Biochemist: The target is glucose-inhibited division protein B from Gammaproteobacteria: MKPLLAAALCTLLLTACGTNSGVVTLETLVDMQNEYHGERVATRGVVRTFEKPRHYWIEDDKLNRVALQPEDQLPALVGRTVRVVGTFSYTPSTGRIITIEQMELEL

The starting antibody Fv, numbered sequentially along each chain, is: VH: QVQLQQPGAELVKPGASVKLSCKASGYTFTDHYMHWVKQRPGHGLEWIGEIDPDEGGTNYNEKIQKKATLTADKSSSTAFMQLSSLTSEDSAVYYCARNGYYRSLDVWGAGTTVTVSS VL: DILLTQSPAILSVSPGERVSFSCRASQSIKSILHWYQQRTNGSPRLLIKYATTLASGIPSRFSGSGSGTDFTLSINSVESEDIANYYCQQYLLYPVTFGSGTKLEIK

Predicted starting complex, target first:
Amino acid sequence: MKPLLAAALCTLLLTACGTNSGVVTLETLVDMQNEYHGERVATRGVVRTFEKPRHYWIEDDKLNRVALQPEDQLPALVGRTVRVVGTFSYTPSTGRIITIEQMELEL
Amino acid sequence: QVQLQQPGAELVKPGASVKLSCKASGYTFTDHYMHWVKQRPGHGLEWIGEIDPDEGGTNYNEKIQKKATLTADKSSSTAFMQLSSLTSEDSAVYYCARNGYYRSLDVWGAGTTVTVSS
Amino acid sequence: DILLTQSPAILSVSPGERVSFSCRASQSIKSILHWYQQRTNGSPRLLIKYATTLASGIPSRFSGSGSGTDFTLSINSVESEDIANYYCQQYLLYPVTFGSGTKLEIK
């Protein structure tokens, strides 16, 4: 699937914006986390981390955050902007997670 | 179930030392920093310090006269805080608390009440 | 040190009312602000982590908002079990600091 800029489609909330139609912002995923639960999404953000316990997420400049799984490729990407495609999930206790299907550095 | 077990009370004399324990269970002890927090009666919460139970590295609240020494024993999954040169101002409840995601304190012990009495 | 100012010191409300707790940081702490509940004779309990994410097992009547310097904890319909002291806490910079607390009373 090509990452298409679907801003025109997603800015028209009166249309059926399909789950595979484009890139969503982290802000949208945070604001609409229940609606996106279980959906395949494409998004972008900067990889961040903390230790003990070790965990990773992506964030935007407004500090909207989504955790990424699996974490094995993320240590080398800390501080870098990535584009990620995967299944978004949300529960109040686990927070927001994308299960990574595809991930690329954004140069 | 994640738990932090602390003895309920310690009675000590002024000038003495006490070593408080915090036994962790239900998770991998070395994967989380451990914090210690003081609460005097009628007061709020005051951070004492933290320890990496894997490597032994510590950070202390340098705004408070250093009374505490933090250690950890991996083999027993137990964190310790030794308080020295006790005065009546050290009478408080002392909590251990596990570091969680986003630097939250996600699991707390029930606290040990230390009473310093002449 | 980062000072966290909680106001008011005491909130007194009727059951079923919405209540909001204020925490103001002396400098930006981004969203590294957590909320704790402490009932009489109890230990603190994590309610909200990272300004907005419910901790495990916390009822949905609790919510958090804010970023930067101004943060709010809300209970949308207060229950008698919510009688407690509420503390905010930051961990952006050492030393870790807590707010002075707000006591919730039910009329």

Structural biologist: Every structure and binding outcome here is a model's prediction, not an assay measurement.

Biochemist: What does heavy-chain N99I, in CDR-H3, do?

Structural biologist: That mutant ranks far lower than the starting antibody, which remains the template, the design we build on. Heavy-chain Asn99 hydrogen-bonds to the backbone of target Lys52. An isoleucine side chain cannot, which may explain the drop, though the mutant has no reliable pose.

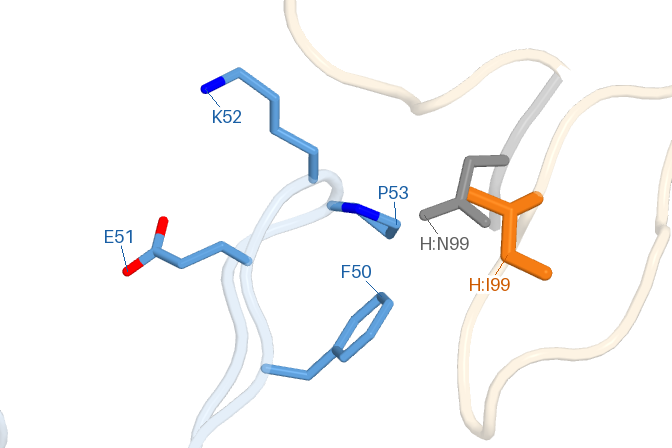
Heavy-chain N99I beside target Phe50, Glu51, Lys52 and Pro53, with the old side chain gray, the new one orange and target residues blue. These views use one predicted model apiece and draw its polar contacts as dashes; the text goes by what most predictions agree on, which may be fewer bonds.

Biochemist: And heavy-chain D54Y, in CDR-H2?

Structural biologist: It is predicted to bind more weakly. The aspartate forms a salt bridge with target Lys52, so losing its charge probably matters. Where the tyrosine settles is uncertain.

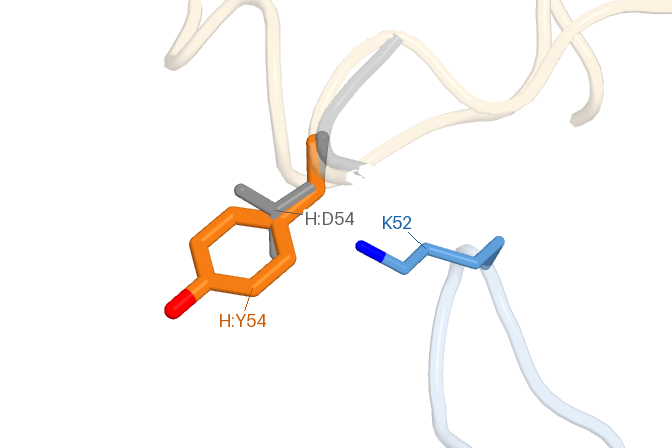
Heavy-chain D54Y laid onto the template's pose, near target Lys52.

Biochemist: What about heavy-chain D31V, in CDR-H1?

Structural biologist: The ranking hardly moves, so the template stays. Aspartate only grazes target Lys52 and Pro53; valine, in a different pose, grazes target Leu63. Neither seems to contribute much.

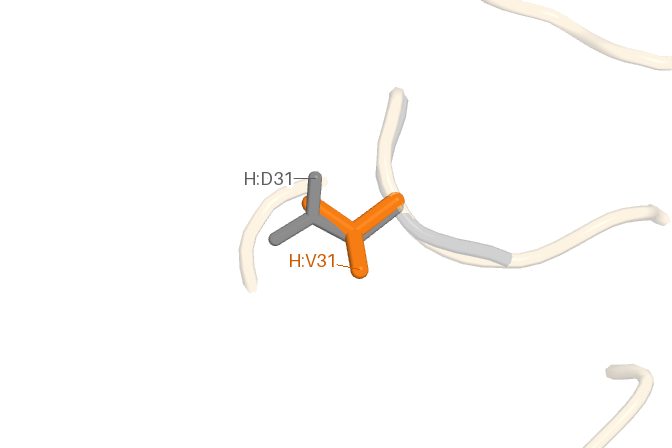
Heavy-chain D31V, with the template laid onto the new pose.

Biochemist: How does light-chain K30E, in CDR-L1, fare?

Structural biologist: It ranks higher and becomes the template. Both side chains rest against target Leu63, and light-chain Ile32 now meets target Phe50. A negative charge plausibly suits a surface bearing target Arg48 and Arg65, although no salt bridge appears at this position in this mutant.

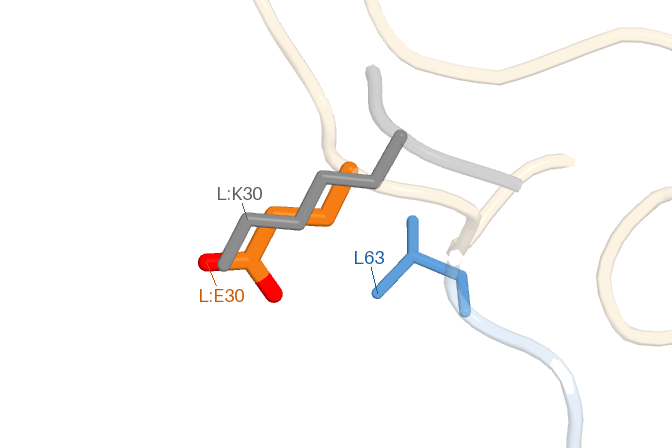
Light-chain K30E beside target Leu63.

Biochemist: What happens with heavy-chain R103L, in CDR-H3?

Structural biologist: Predicted binding weakens. Leucine lies against target Phe50 as arginine does, and heavy-chain Asp52 gains packing against target Lys52, so the contacts don't explain the loss.

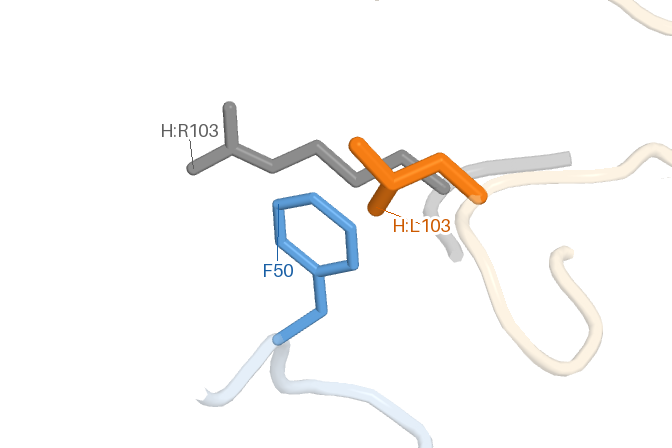
Heavy-chain R103L beside target Phe50.

Biochemist: And heavy-chain Y101K, in the same loop?

Structural biologist: This one ranks much lower. The tyrosine sits against target Pro53 and His55, whereas lysine meets target Asp61 in another pose. A flexible, charged side chain is probably a poor replacement for ring-against-ring packing.

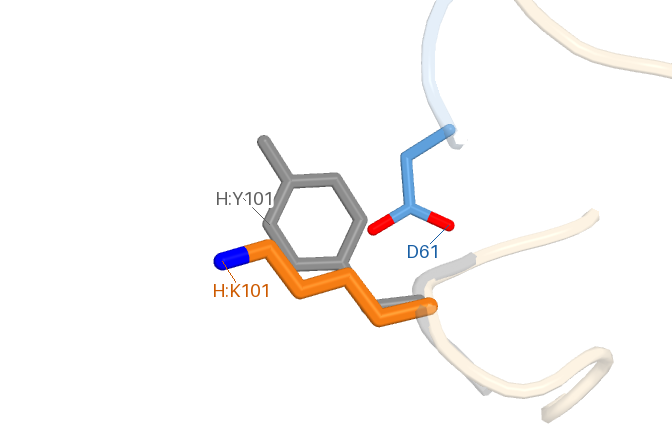
Heavy-chain Y101K near target Asp61, with the template laid onto the new pose.

Biochemist: What does light-chain L54F do in CDR-L2?

Structural biologist: It ranks about level with the template and is not kept. Leucine already contacts target Pro92. Phenylalanine preserves that, adds a hydrogen bond between their backbones and reaches target Ser93, without evident benefit.

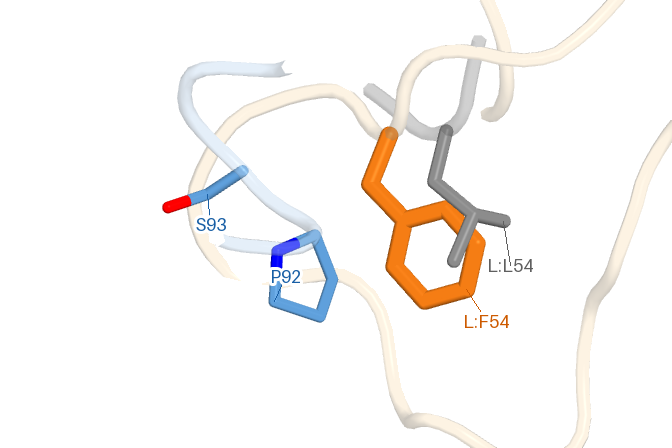
Light-chain L54F beside target Pro92 and Ser93.

Biochemist: How about heavy-chain Y33R, in CDR-H1?

Structural biologist: The mutant is predicted to bind more weakly. Tyrosine lies against target Lys52, and their backbones share a hydrogen bond. In a changed pose, arginine contacts target Phe50 and pairs with Glu59, but approaches the target's Arg48 and Arg65. Repulsion and the lost lysine contacts may outweigh the new salt bridge.

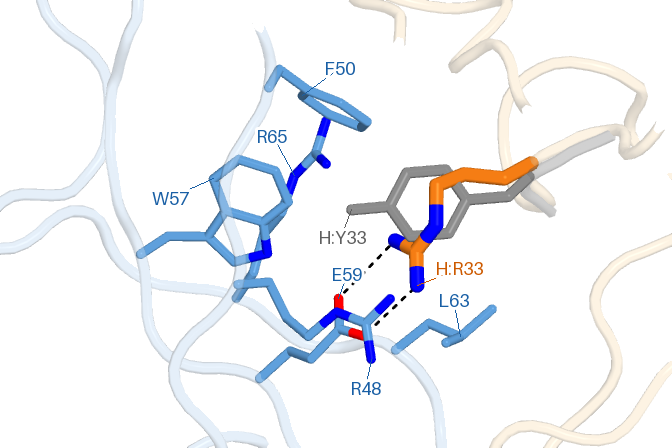
Heavy-chain Y33R among target Arg48, Phe50, Glu59 and Arg65, with the template laid onto the new pose.

Biochemist: And heavy-chain G100N, in CDR-H3?

Structural biologist: It ranks lower. Either residue only brushes target Pro53 and His55, while heavy-chain Asp52 gains packing against target Lys52. The contacts offer no cause; perhaps the loop needs glycine's backbone freedom.

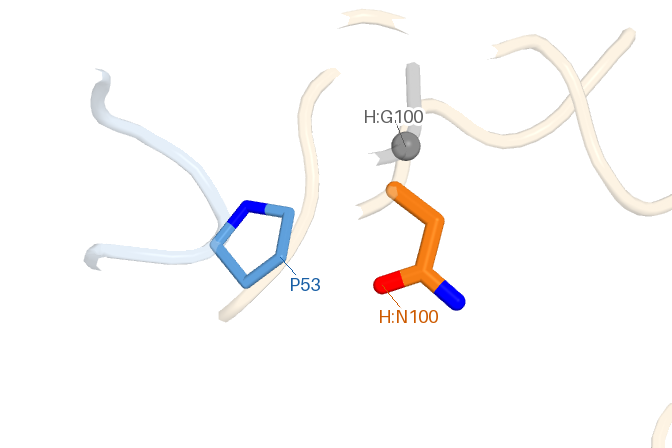
Heavy-chain G100N near target Pro53.

Biochemist: What comes of heavy-chain R103S?

Structural biologist: Weaker binding is predicted. Serine loses most of arginine's contact with target Phe50, although heavy-chain Tyr102 now reaches that ring and heavy-chain Asp52 presses against target Lys52. Since leucine keeps the contact and also ranks lower, arginine's length or charge may matter.

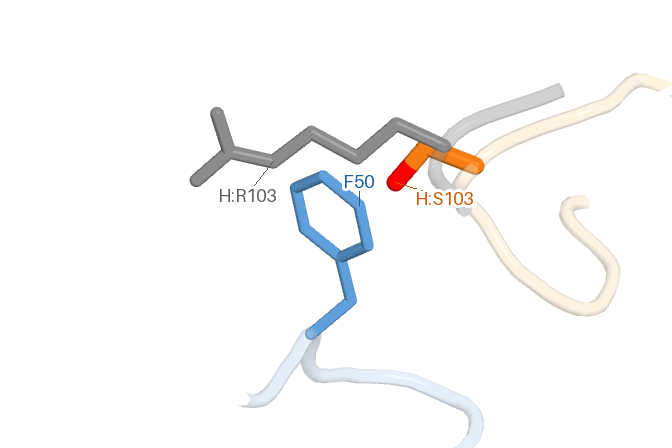
Heavy-chain R103S near target Phe50.

Biochemist: And light-chain T52W, in CDR-L2?

Structural biologist: Predicted binding is essentially unchanged, so threonine stays. It has no consistent target contact, and even tryptophan only skims target Pro92 and Arg96, suggesting a peripheral position.

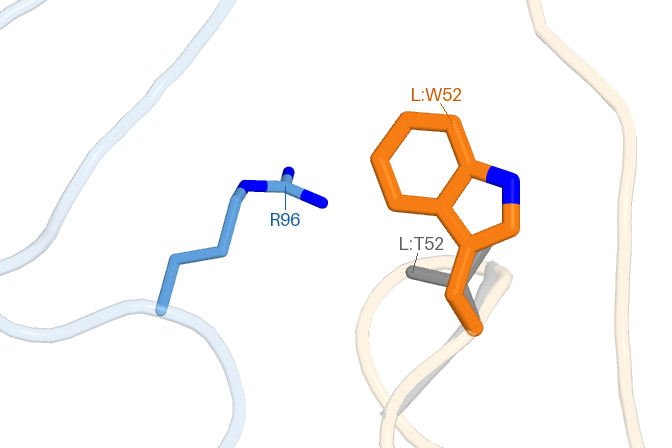
Light-chain T52W near target Arg96, with the template laid onto the new pose.

Biochemist: What about light-chain Y50V, in that loop too?

Structural biologist: It is predicted to bind more tightly, and joins K30E in the template. Tyrosine leans on target Arg65, which valine scarcely reaches. However, light-chain Glu30 gains a salt bridge with target Arg48 and a backbone hydrogen bond with Arg65, and light-chain Ile32 also meets Arg65. Heavy-chain Tyr102 loses its packing against target His55. The smaller side chain may let CDR-L1 settle closer.

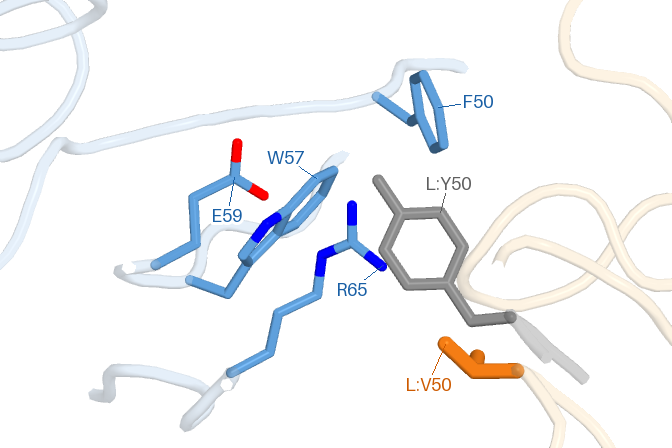
Light-chain Y50V with target Phe50, Trp57, Glu59 and Arg65.

Biochemist: How does heavy-chain Y102H, in CDR-H3, compare?

Structural biologist: It ranks far below the new template. Tyrosine contacts target Trp57 and makes a backbone hydrogen bond with target His55; histidine merely grazes target Asp61. The pose shifts, and light-chain Glu30 loses its bonds to both target arginines. Histidine may be too small and polar to anchor the loop.

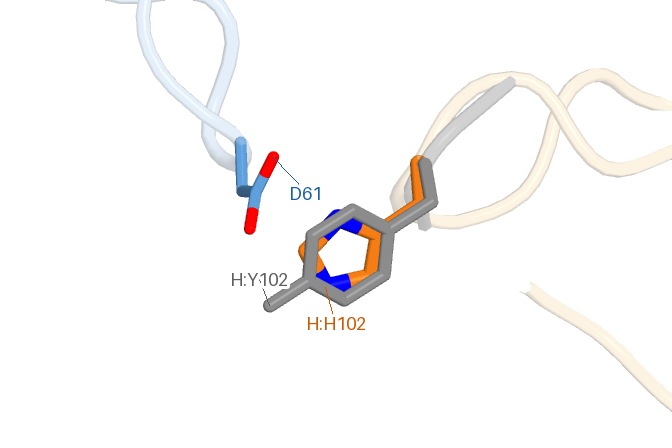
Heavy-chain Y102H near target Asp61, with the template laid onto the new pose.

Biochemist: And heavy-chain Y102W?

Structural biologist: The ranking is about the same, and tyrosine stays. Tryptophan retains the target His55 and Trp57 contacts and adds Phe50 and Arg65, while light-chain Leu54 reaches target Ser93. But light-chain Glu30 loses both arginine bonds, and light-chain Ile32 leaves target Arg65. Gains and losses seem to cancel.

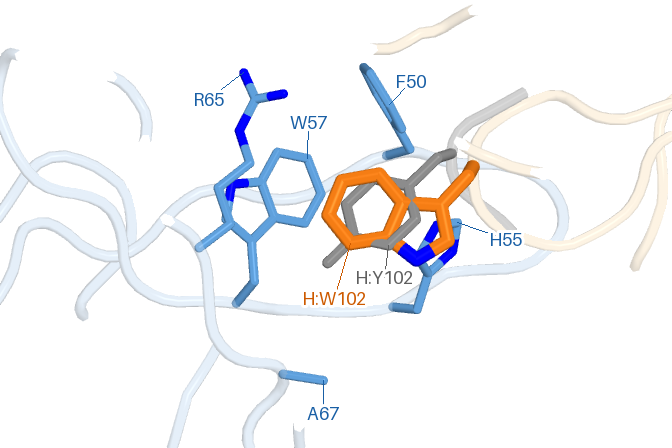
Heavy-chain Y102W among target Phe50, His55, Trp57 and Arg65.

Biochemist: What does heavy-chain N99H give?

Structural biologist: It is predicted to bind much more weakly. Histidine touches target Lys52 but lacks asparagine's hydrogen bond to its backbone. Light-chain Glu30 and Ile32 lose their contacts with the target arginines, although light-chain Ser31 hydrogen-bonds to target Arg65 and heavy-chain Tyr102 regains packing against target His55. Together with N99I, this suggests that asparagine's precise geometry matters.

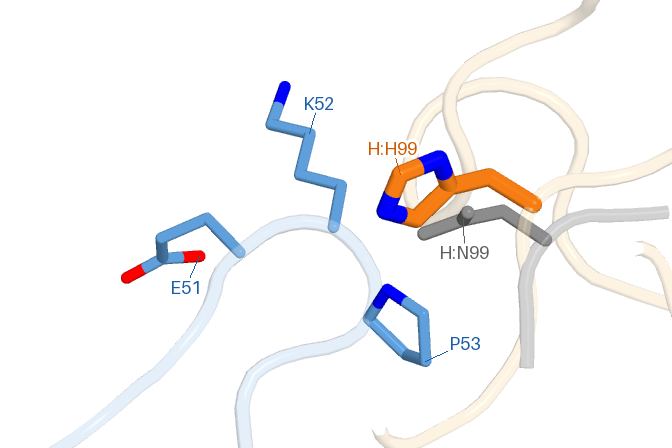
Heavy-chain N99H beside target Glu51, Lys52 and Pro53.

Biochemist: Which design ranks highest overall?

Structural biologist: The one with the light-chain substitutions K30E and Y50V. It ranks far above the start and has a confidently predicted interface: VH: QVQLQQPGAELVKPGASVKLSCKASGYTFTDHYMHWVKQRPGHGLEWIGEIDPDEGGTNYNEKIQKKATLTADKSSSTAFMQLSSLTSEDSAVYYCARNGYYRSLDVWGAGTTVTVSS VL: DILLTQSPAILSVSPGERVSFSCRASQSIESILHWYQQRTNGSPRLLIKVATTLASGIPSRFSGSGSGTDFTLSINSVESEDIANYYCQQYLLYPVTFGSGTKLEIK

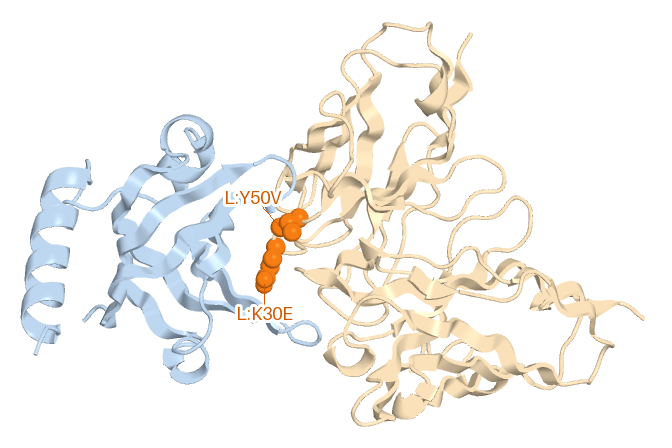
The whole final complex, target pale blue and antibody pale orange, with the light-chain K30E and Y50V side chains as orange spheres.

Biochemist: So what does this target want from a binder?

Structural biologist: The predictions favor surrounding target Lys52 with heavy-chain partners: acidic Asp52 and Asp54, backbone hydrogen bonds at Thr30 and Tyr33, and the small amide of Asn99. In heavy-chain CDR-H3, they favor glycine at 100, tyrosine at 101 against target Pro53 and His55, a large aromatic at 102 against target Trp57, and arginine at 103 against target Phe50.

On the light chain, they prefer glutamate at 30 and the compact valine at 50, with Glu30 and Ile32 engaging the patch around target Arg48 and Arg65. Extra bulk at light-chain 52 or 54 brings no predicted gain. They argue against disturbing the partners of target Lys52, or trading the heavy-chain interface tyrosines for positively charged or smaller polar residues.